# A minibinder against a NifU N-terminal domain protein

The target is the bacterial NIF system FeS cluster assembly NifU N-terminal domain-containing protein.

Target sequence: MRDDDGLRDLYQEVIFDHNRKPRNFHAMDDASHRADGHNPLCGDQLTVYAKVSDGIVQDVSFVGHGCAISTASASLMTEAVRGQSVEQVEALFRNIHAMLTEAHPDCDLGKLEVLSGVREFPSRVKCATLAWHTLHNAITRAGDTAVTE

Starting binder: GYSKREVANLIIYFTVDLLDQFEDGRDILYDAFLDVYADNGGRDVFSDDDFERAFFRFVELFERAHPGVDLRALAAAFRADRAEYRRRQ

Structure prediction before any mutation:
Amino acid sequence: MRDDDGLRDLYQEVIFDHNRKPRNFHAMDDASHRADGHNPLCGDQLTVYAKVSDGIVQDVSFVGHGCAISTASASLMTEAVRGQSVEQVEALFRNIHAMLTEAHPDCDLGKLEVLSGVREFPSRVKCATLAWHTLHNAITRAGDTAVTE
Amino acid sequence: GYSKREVANLIIYFTVDLLDQFEDGRDILYDAFLDVYADNGGRDVFSDDDFERAFFRFVELFERAHPGVDLRALAAAFRADRAEYRRRQ
């Protein structure tokens, strides 16, 4: 079964796991920041909640409906940004965007690299970035009504 | 070219919702890969043509296993995205 060893590596479980069992998948009634995100091309919709204090994303969650890519991306995002400063979150978002639109981001993205192949499907890039744009809007527009695009 | 790992991951990105709904979906994907390996002489590097053949073979095998499922819209979307990606290269 030597061919199976290479093909078993092909079944990266991260995308399936985060779509089937998304992390931090709940509303947050006491969130300090929130925003809605919408992808009109595929109909994905989600809400991102965050507790931000002292410039740190203390907690983050999301709810919504969407394709497996948008759900897995949101789930991975919540794990990656929890405990990070707002500045670190913005840097991470820039590098995720680079990975998804260019072949080579500036840094190692770790577990988030499982999303890298989306760049070969331009219509799906918005699915993968929706959660990140939504978190950005939540953090930068605290206290304002979220703008749905 | 692509490694077989790259091709599988790319097809998974496009088909995750489908594979999540059908327990045999991963086995069908594996069978499609074996067919492409047989046709390309067992090379570990997949051309763009090998990649596309693996996807369409998966669609063919999937529709055969699940006759009530119509993947023509998915296949058309795959073609459009691949054409756009190639144009940008």

Every structure and binding outcome here is a prediction from a modelled interface, not a measurement.

## Around target Phe16 and Phe121

Q: The starting binder is our first parent, the design a mutant must beat. Its Leu19, in helix 1, rests against target Phe16. Does L19M bring about stronger predicted binding than the parent's?

A: No; predicted binding roughly matches that of the parent, which stays. Met19 still touches Phe16, so either greasy side chain seems to serve. Elsewhere, binder Tyr13 loses its packing against target Val114, and binder Arg26 its salt bridge to target Glu13.

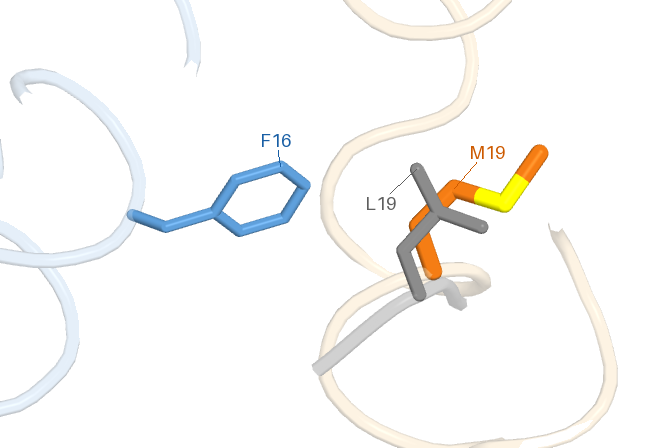
L19M beside target Phe16, with the old side chain gray, the new one orange and the target blue. The close-ups each come from a single predicted structure, whose polar contacts are dashed; the discussion ignores those that don't recur across predictions.

Q: Binder Arg82, in helix 4, forms a salt bridge with target Glu120, hydrogen-bonds to its backbone and leans on target Phe121. If we make R82H, do we lose predicted affinity?

A: Yes, predicted affinity falls steeply, and the parent stays. The mutant cannot be placed reliably on the target. Histidine, shorter and mostly uncharged, probably cannot reproduce arginine's hold on Glu120.

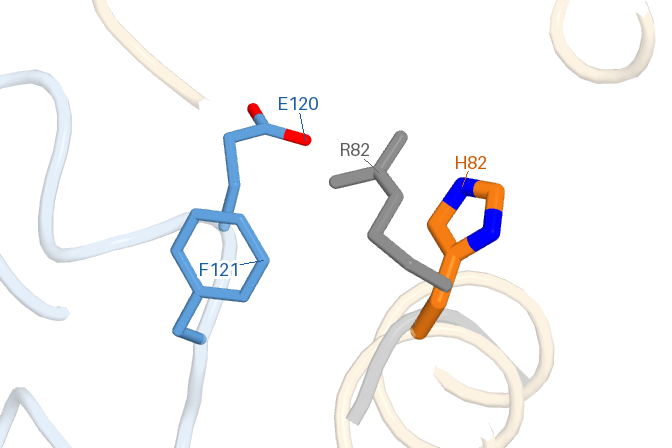
R82H with target Glu120 and Phe121.

Q: Binder Phe14, in helix 1, lies against target Phe121 and Arg124. Does F14Y make this a weaker binder in the model?

A: No, modelled binding is about unchanged, and the parent is kept. Tyr14 has the same partners, although binder Asp17 stops packing against target Cys67 and Ala68. The added hydroxyl appears tolerated without being useful.

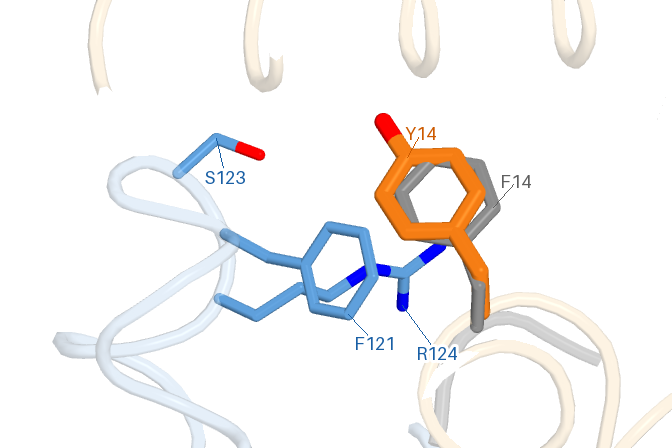
F14Y with target Phe121, Ser123 and Arg124.

Q: Binder Phe51, in helix 3, only grazes target Glu120 and Phe121, while binder Phe14 meets target Phe121 and Arg124. After F14Y and F51Y together, is the binder predicted to attach better?

A: No, it is predicted to attach less well, and neither substitution is kept. Its placement is too uncertain to show contacts. Since F14Y alone is about neutral, the cost probably comes from F51Y or from the pairing.

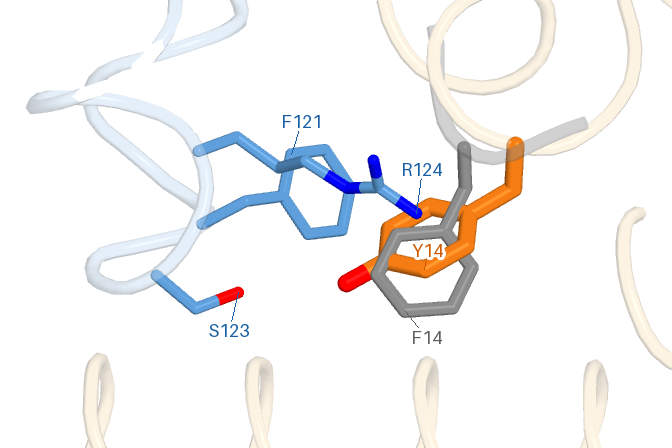
The F14Y substitution of this pair, with target Phe121, Ser123 and Arg124.

Q: The parent still sets Phe14 against target Phe121 and Arg124. Does F14M bring about stronger computed binding?

A: Yes, far stronger binding is computed, and this mutant becomes the parent. Met14 touches the same two residues, and binder Tyr13 loses its packing against target Val114. These contacts do not explain the gain, though a flexible chain may fit more easily in this setting.

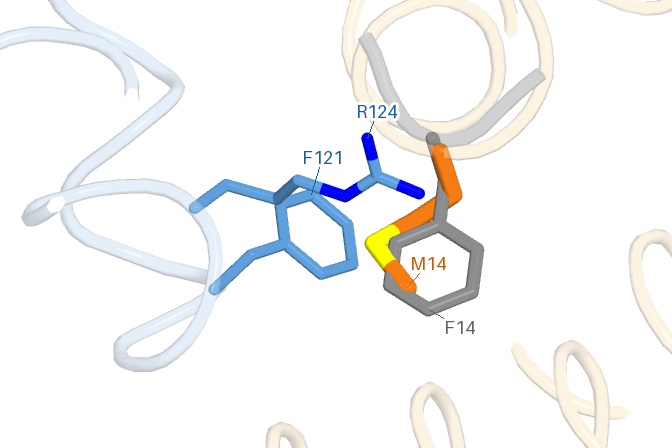
F14M with target Phe121 and Arg124.

## Hydrogen bonds to target Ala68 and Ser123

Q: In binder helix 1, Ala8 touches target Leu10, while Asp17 sits against target Ala68 and hydrogen-bonds to its backbone. If we make A8M and D17L, do we lose modelled affinity?

A: Yes, modelled affinity drops sharply, so both are discarded. No dependable complex emerges. Leucine's side chain cannot hydrogen-bond, and methionine may crowd alanine's space, but this mutant cannot separate the two effects.

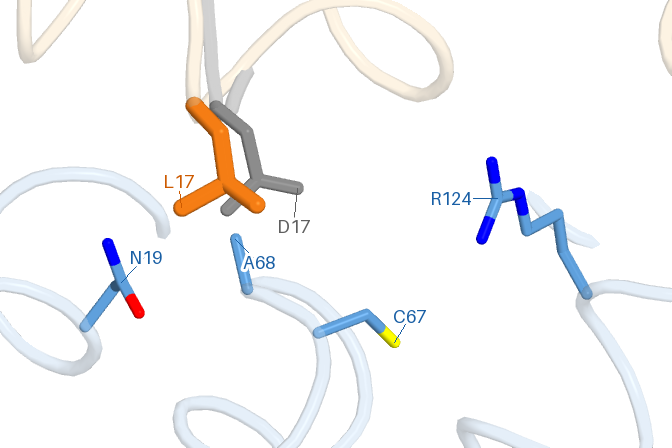
D17L with target Asn19, Cys67, Ala68 and Arg124.

Q: Binder Asp81, in helix 4, lies along target Phe121, Pro122 and Ser123, hydrogen-bonding to the serine's backbone and side chain. Is D81T expected to make this a weaker binder?

A: Yes, it is expected to be far weaker, and Asp81 stays. The model leaves the binder's position unresolved. Threonine, neutral and branched, probably cannot accept the hydrogen bonds that a carboxylate takes from the start of this target helix.

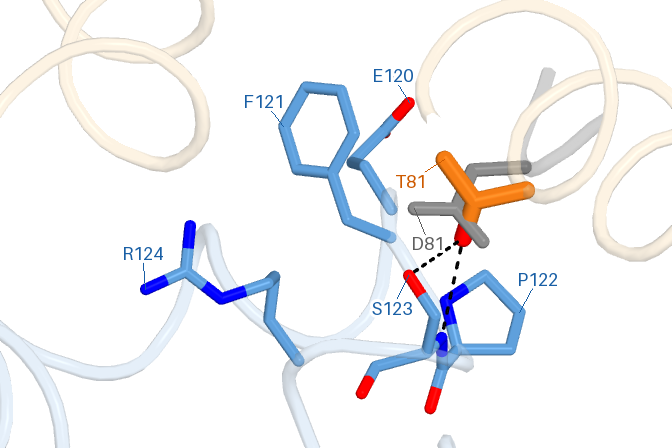
D81T with the target stretch from Glu120 to Arg124.

Q: Binder Asp17 touches target Ala68 and hydrogen-bonds to its backbone. Could you say whether, after D17T alone, the binder is predicted to attach better?

A: No, predicted attachment is much poorer, and the parent stands. There is no trustworthy structure to inspect, but the loss now traces to position 17 alone. Aspartate's reach and charge likely suit the backbone where the target helix begins at Ala68.

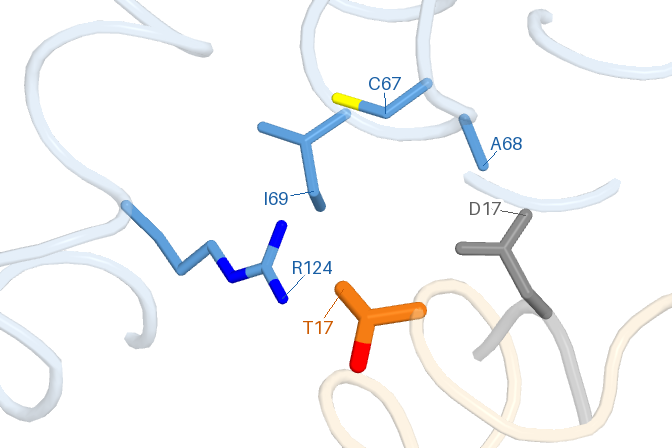
D17T with target Cys67, Ala68, Ile69 and Arg124.

## The contact face of helix 1

Q: Binder Leu10 nestles against target Gly117, Glu120 and Phe121. Does L10Y bring about stronger predicted binding than the parent's?

A: No, predicted binding weakens greatly, so Leu10 remains. The mutant's contacts cannot be read with confidence. Tyrosine's long, rigid ring may be too bulky this close to the target helix.

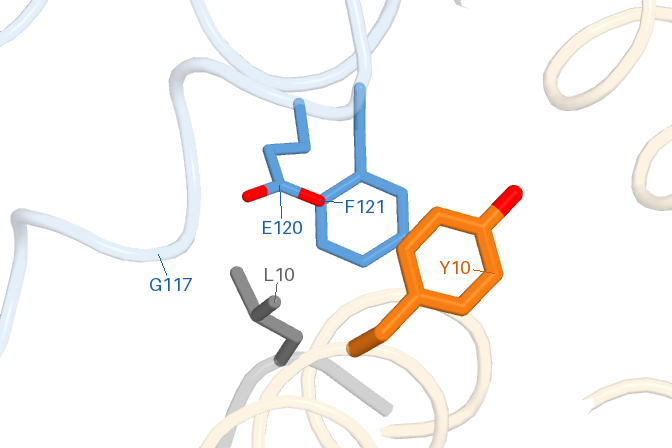
L10Y with target Gly117, Glu120 and Phe121.

Q: Binder Asn9 brushes target Leu10, Tyr11 and Gln12, and binder Val16 presses against target Phe16, Ala68 and Ile69. If we make N9S and V16N, do we lose computed affinity?

A: Yes, computed affinity falls a long way, and the pair is dropped. The model offers no convincing arrangement of the complex. A polar amide on a nonpolar patch is a plausible cause, but neither substitution is tested alone.

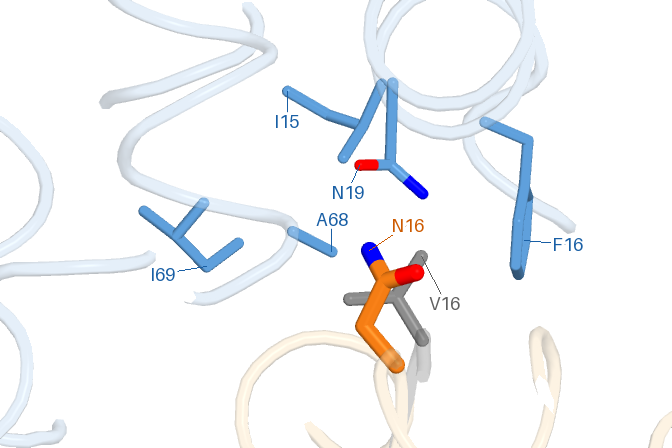
V16N with target Ile15, Phe16, Asn19, Ala68 and Ile69.

Q: Binder Ile12 contacts target Tyr11 and Phe16. Does I12F make this a weaker binder in the model?

A: No, the model makes it a stronger one, and it becomes the parent. Phe12 spans target Gln12, Ile15 and Phe16, so the broad ring probably covers this helix better. Binder Ala8 now reaches target Leu7, and binder Asn9 touches target Asp9 and hydrogen-bonds to target Gln12. Binder Arg5 leaves target Leu10, while binder Arg26 escapes the like charge of target Arg20.

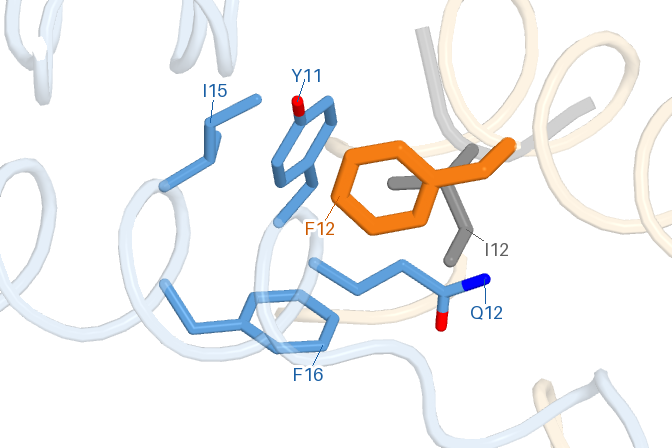
I12F with target Tyr11, Gln12, Ile15 and Phe16.

## The flanking helices

Q: Binder Arg26, in helix 2, meets several target residues: it pairs with Glu13, hydrogen-bonds to Gln12, touches Phe16 and lies near positively charged Arg8. Binder Phe78, in helix 4, touches target Phe121. After R26K and F78I, is the binder expected to attach better?

A: No, it is expected to attach far less well, and the parent stays. Lys26 retains only Phe16, and Ile78 makes no consistent contact with the target. Binder Leu10, Tyr13 and Asp17 also lose packing against target Gly117, Leu115 and Ala68, respectively. Both substitutions shed contacts, so either could contribute.

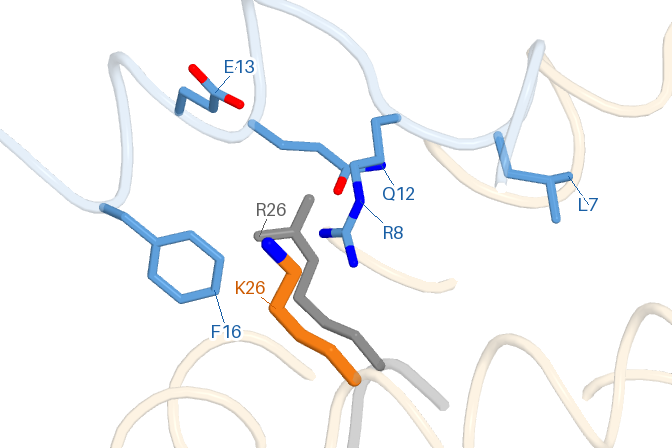
R26K with target Leu7, Arg8, Gln12, Glu13 and Phe16.

## The middle of helix 1

Q: Binder Phe12 covers target Gln12, Ile15 and Phe16. Does F12S bring about stronger modelled binding than the parent's?

A: No, modelled binding weakens, and Phe12 is retained. Ser12 merely skims target Leu10, Tyr11 and Gln12, and the contacts that binder Ala8 and Asn9 gained with Phe12 disappear. Binder Tyr13 picks up target Gln12 and a hydrogen bond to the backbone of target Gly117. Serine is probably too small and polar to replace the ring.

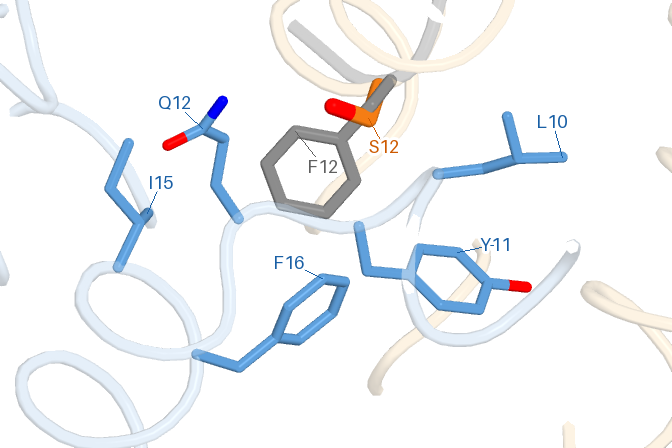
F12S with target Leu10, Tyr11, Gln12, Ile15 and Phe16.

Q: Binder Tyr13 sits among target Ile15, Leu115, Gly117, Val118 and Phe121, and hydrogen-bonds to the backbone of target Val114. If we make Y13H, do we lose predicted affinity?

A: Yes, predicted affinity falls, and the parent stands. His13 keeps the hydrogen bond but loses Leu115 and Phe121. Binder Met14 stops packing against target Arg124, and binder Arg82 loses its bond to target Glu120's backbone. Histidine may be too polar for this largely hydrophobic site.

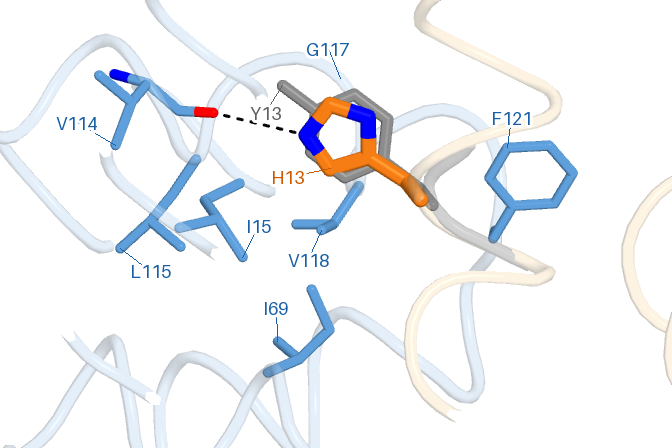
Y13H with target Ile15, Val114, Leu115, Gly117, Val118 and Phe121.

Q: Binder Leu10 fits against target Gly117, Glu120 and Phe121. Is L10K predicted to make this a weaker binder?

A: Yes, it is predicted to be weaker, so leucine stays. Lys10 still touches Glu120 and Phe121 and adds a salt bridge to the glutamate, but leaves Gly117. Binder Tyr2 and Arg82 lose hydrogen bonds to Glu120, and binder Asn9 its packing against target Asp9. Lysine may be competing for a residue that already has partners.

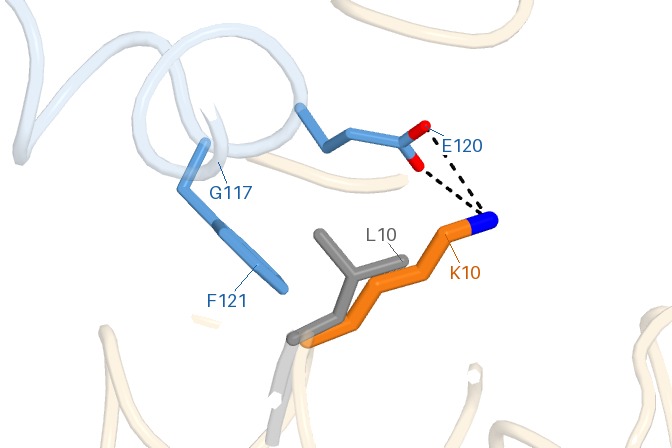
L10K with target Gly117, Glu120 and Phe121.

Q: Binder Tyr13 touches target Ile15, Leu115, Gly117, Val118 and Phe121 and bonds to target Val114's backbone. Binder Met14 touches target Phe121 and Arg124, hydrogen-bonding to the latter through its own backbone. Could you say whether, after Y13L and M14F, predicted attachment is better?

A: Yes, the mutant is predicted to attach better, and both substitutions are kept. Leu13 touches Ile15, Gly117 and Val118 without the hydrogen bond, and Phe14 keeps methionine's contacts. In binder helix 2, Tyr30 gains target Arg8 and a hydrogen bond to target Gln12, and Leu34 reaches target Leu7. Binder Val16 and Asp20 leave target Ile69 and Phe16, respectively, and binder Asp17 loses a salt bridge to target Arg124. Leucine may suit the hydrophobic site and leave room for a neighbouring ring, but neither substitution is isolated in this parent.

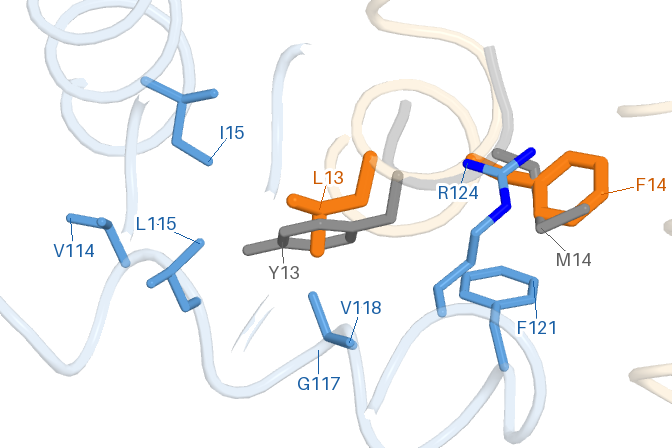
Y13L and M14F with target Ile15, Gly117, Val118, Phe121 and Arg124.

## The whole interface

This mutant is the best design overall, with a confidently modelled interface and far stronger predicted binding than the start. Because M14F restores the original residue, it differs from the start only by I12F and Y13L.

Final binder: GYSKREVANLIFLFTVDLLDQFEDGRDILYDAFLDVYADNGGRDVFSDDDFERAFFRFVELFERAHPGVDLRALAAAFRADRAEYRRRQ

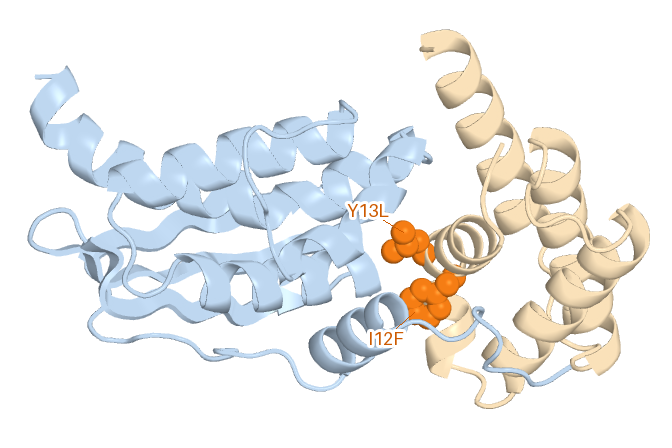
The final complex, with the target pale blue, the binder pale orange and side chains that differ from the start as orange spheres.

The predictions favor a hydrophobic face on binder helix 1: a broad ring at position 12 over target Gln12, Ile15 and Phe16, and leucine at 10 against target Gly117 and Phe121. Binder positions 13 and 14 are best chosen together. Methionine is favored at 14 beside Tyr13, yet Leu13 with Phe14 ranks higher still. Position 19 accepts leucine or methionine.

Around that face, they favor keeping the binder's polar anchors: Asp17 at target Ala68, Asp81 at target Ser123 and Arg82 at target Glu120. Binder Val16, Arg26 and Phe78 also look worth keeping, though the evidence comes only from double mutants.

The predictions disfavor threonine in place of either anchoring aspartate, histidine at binder position 13 or 82, serine at 12, and tyrosine or lysine at 10, even when lysine brings a new salt bridge.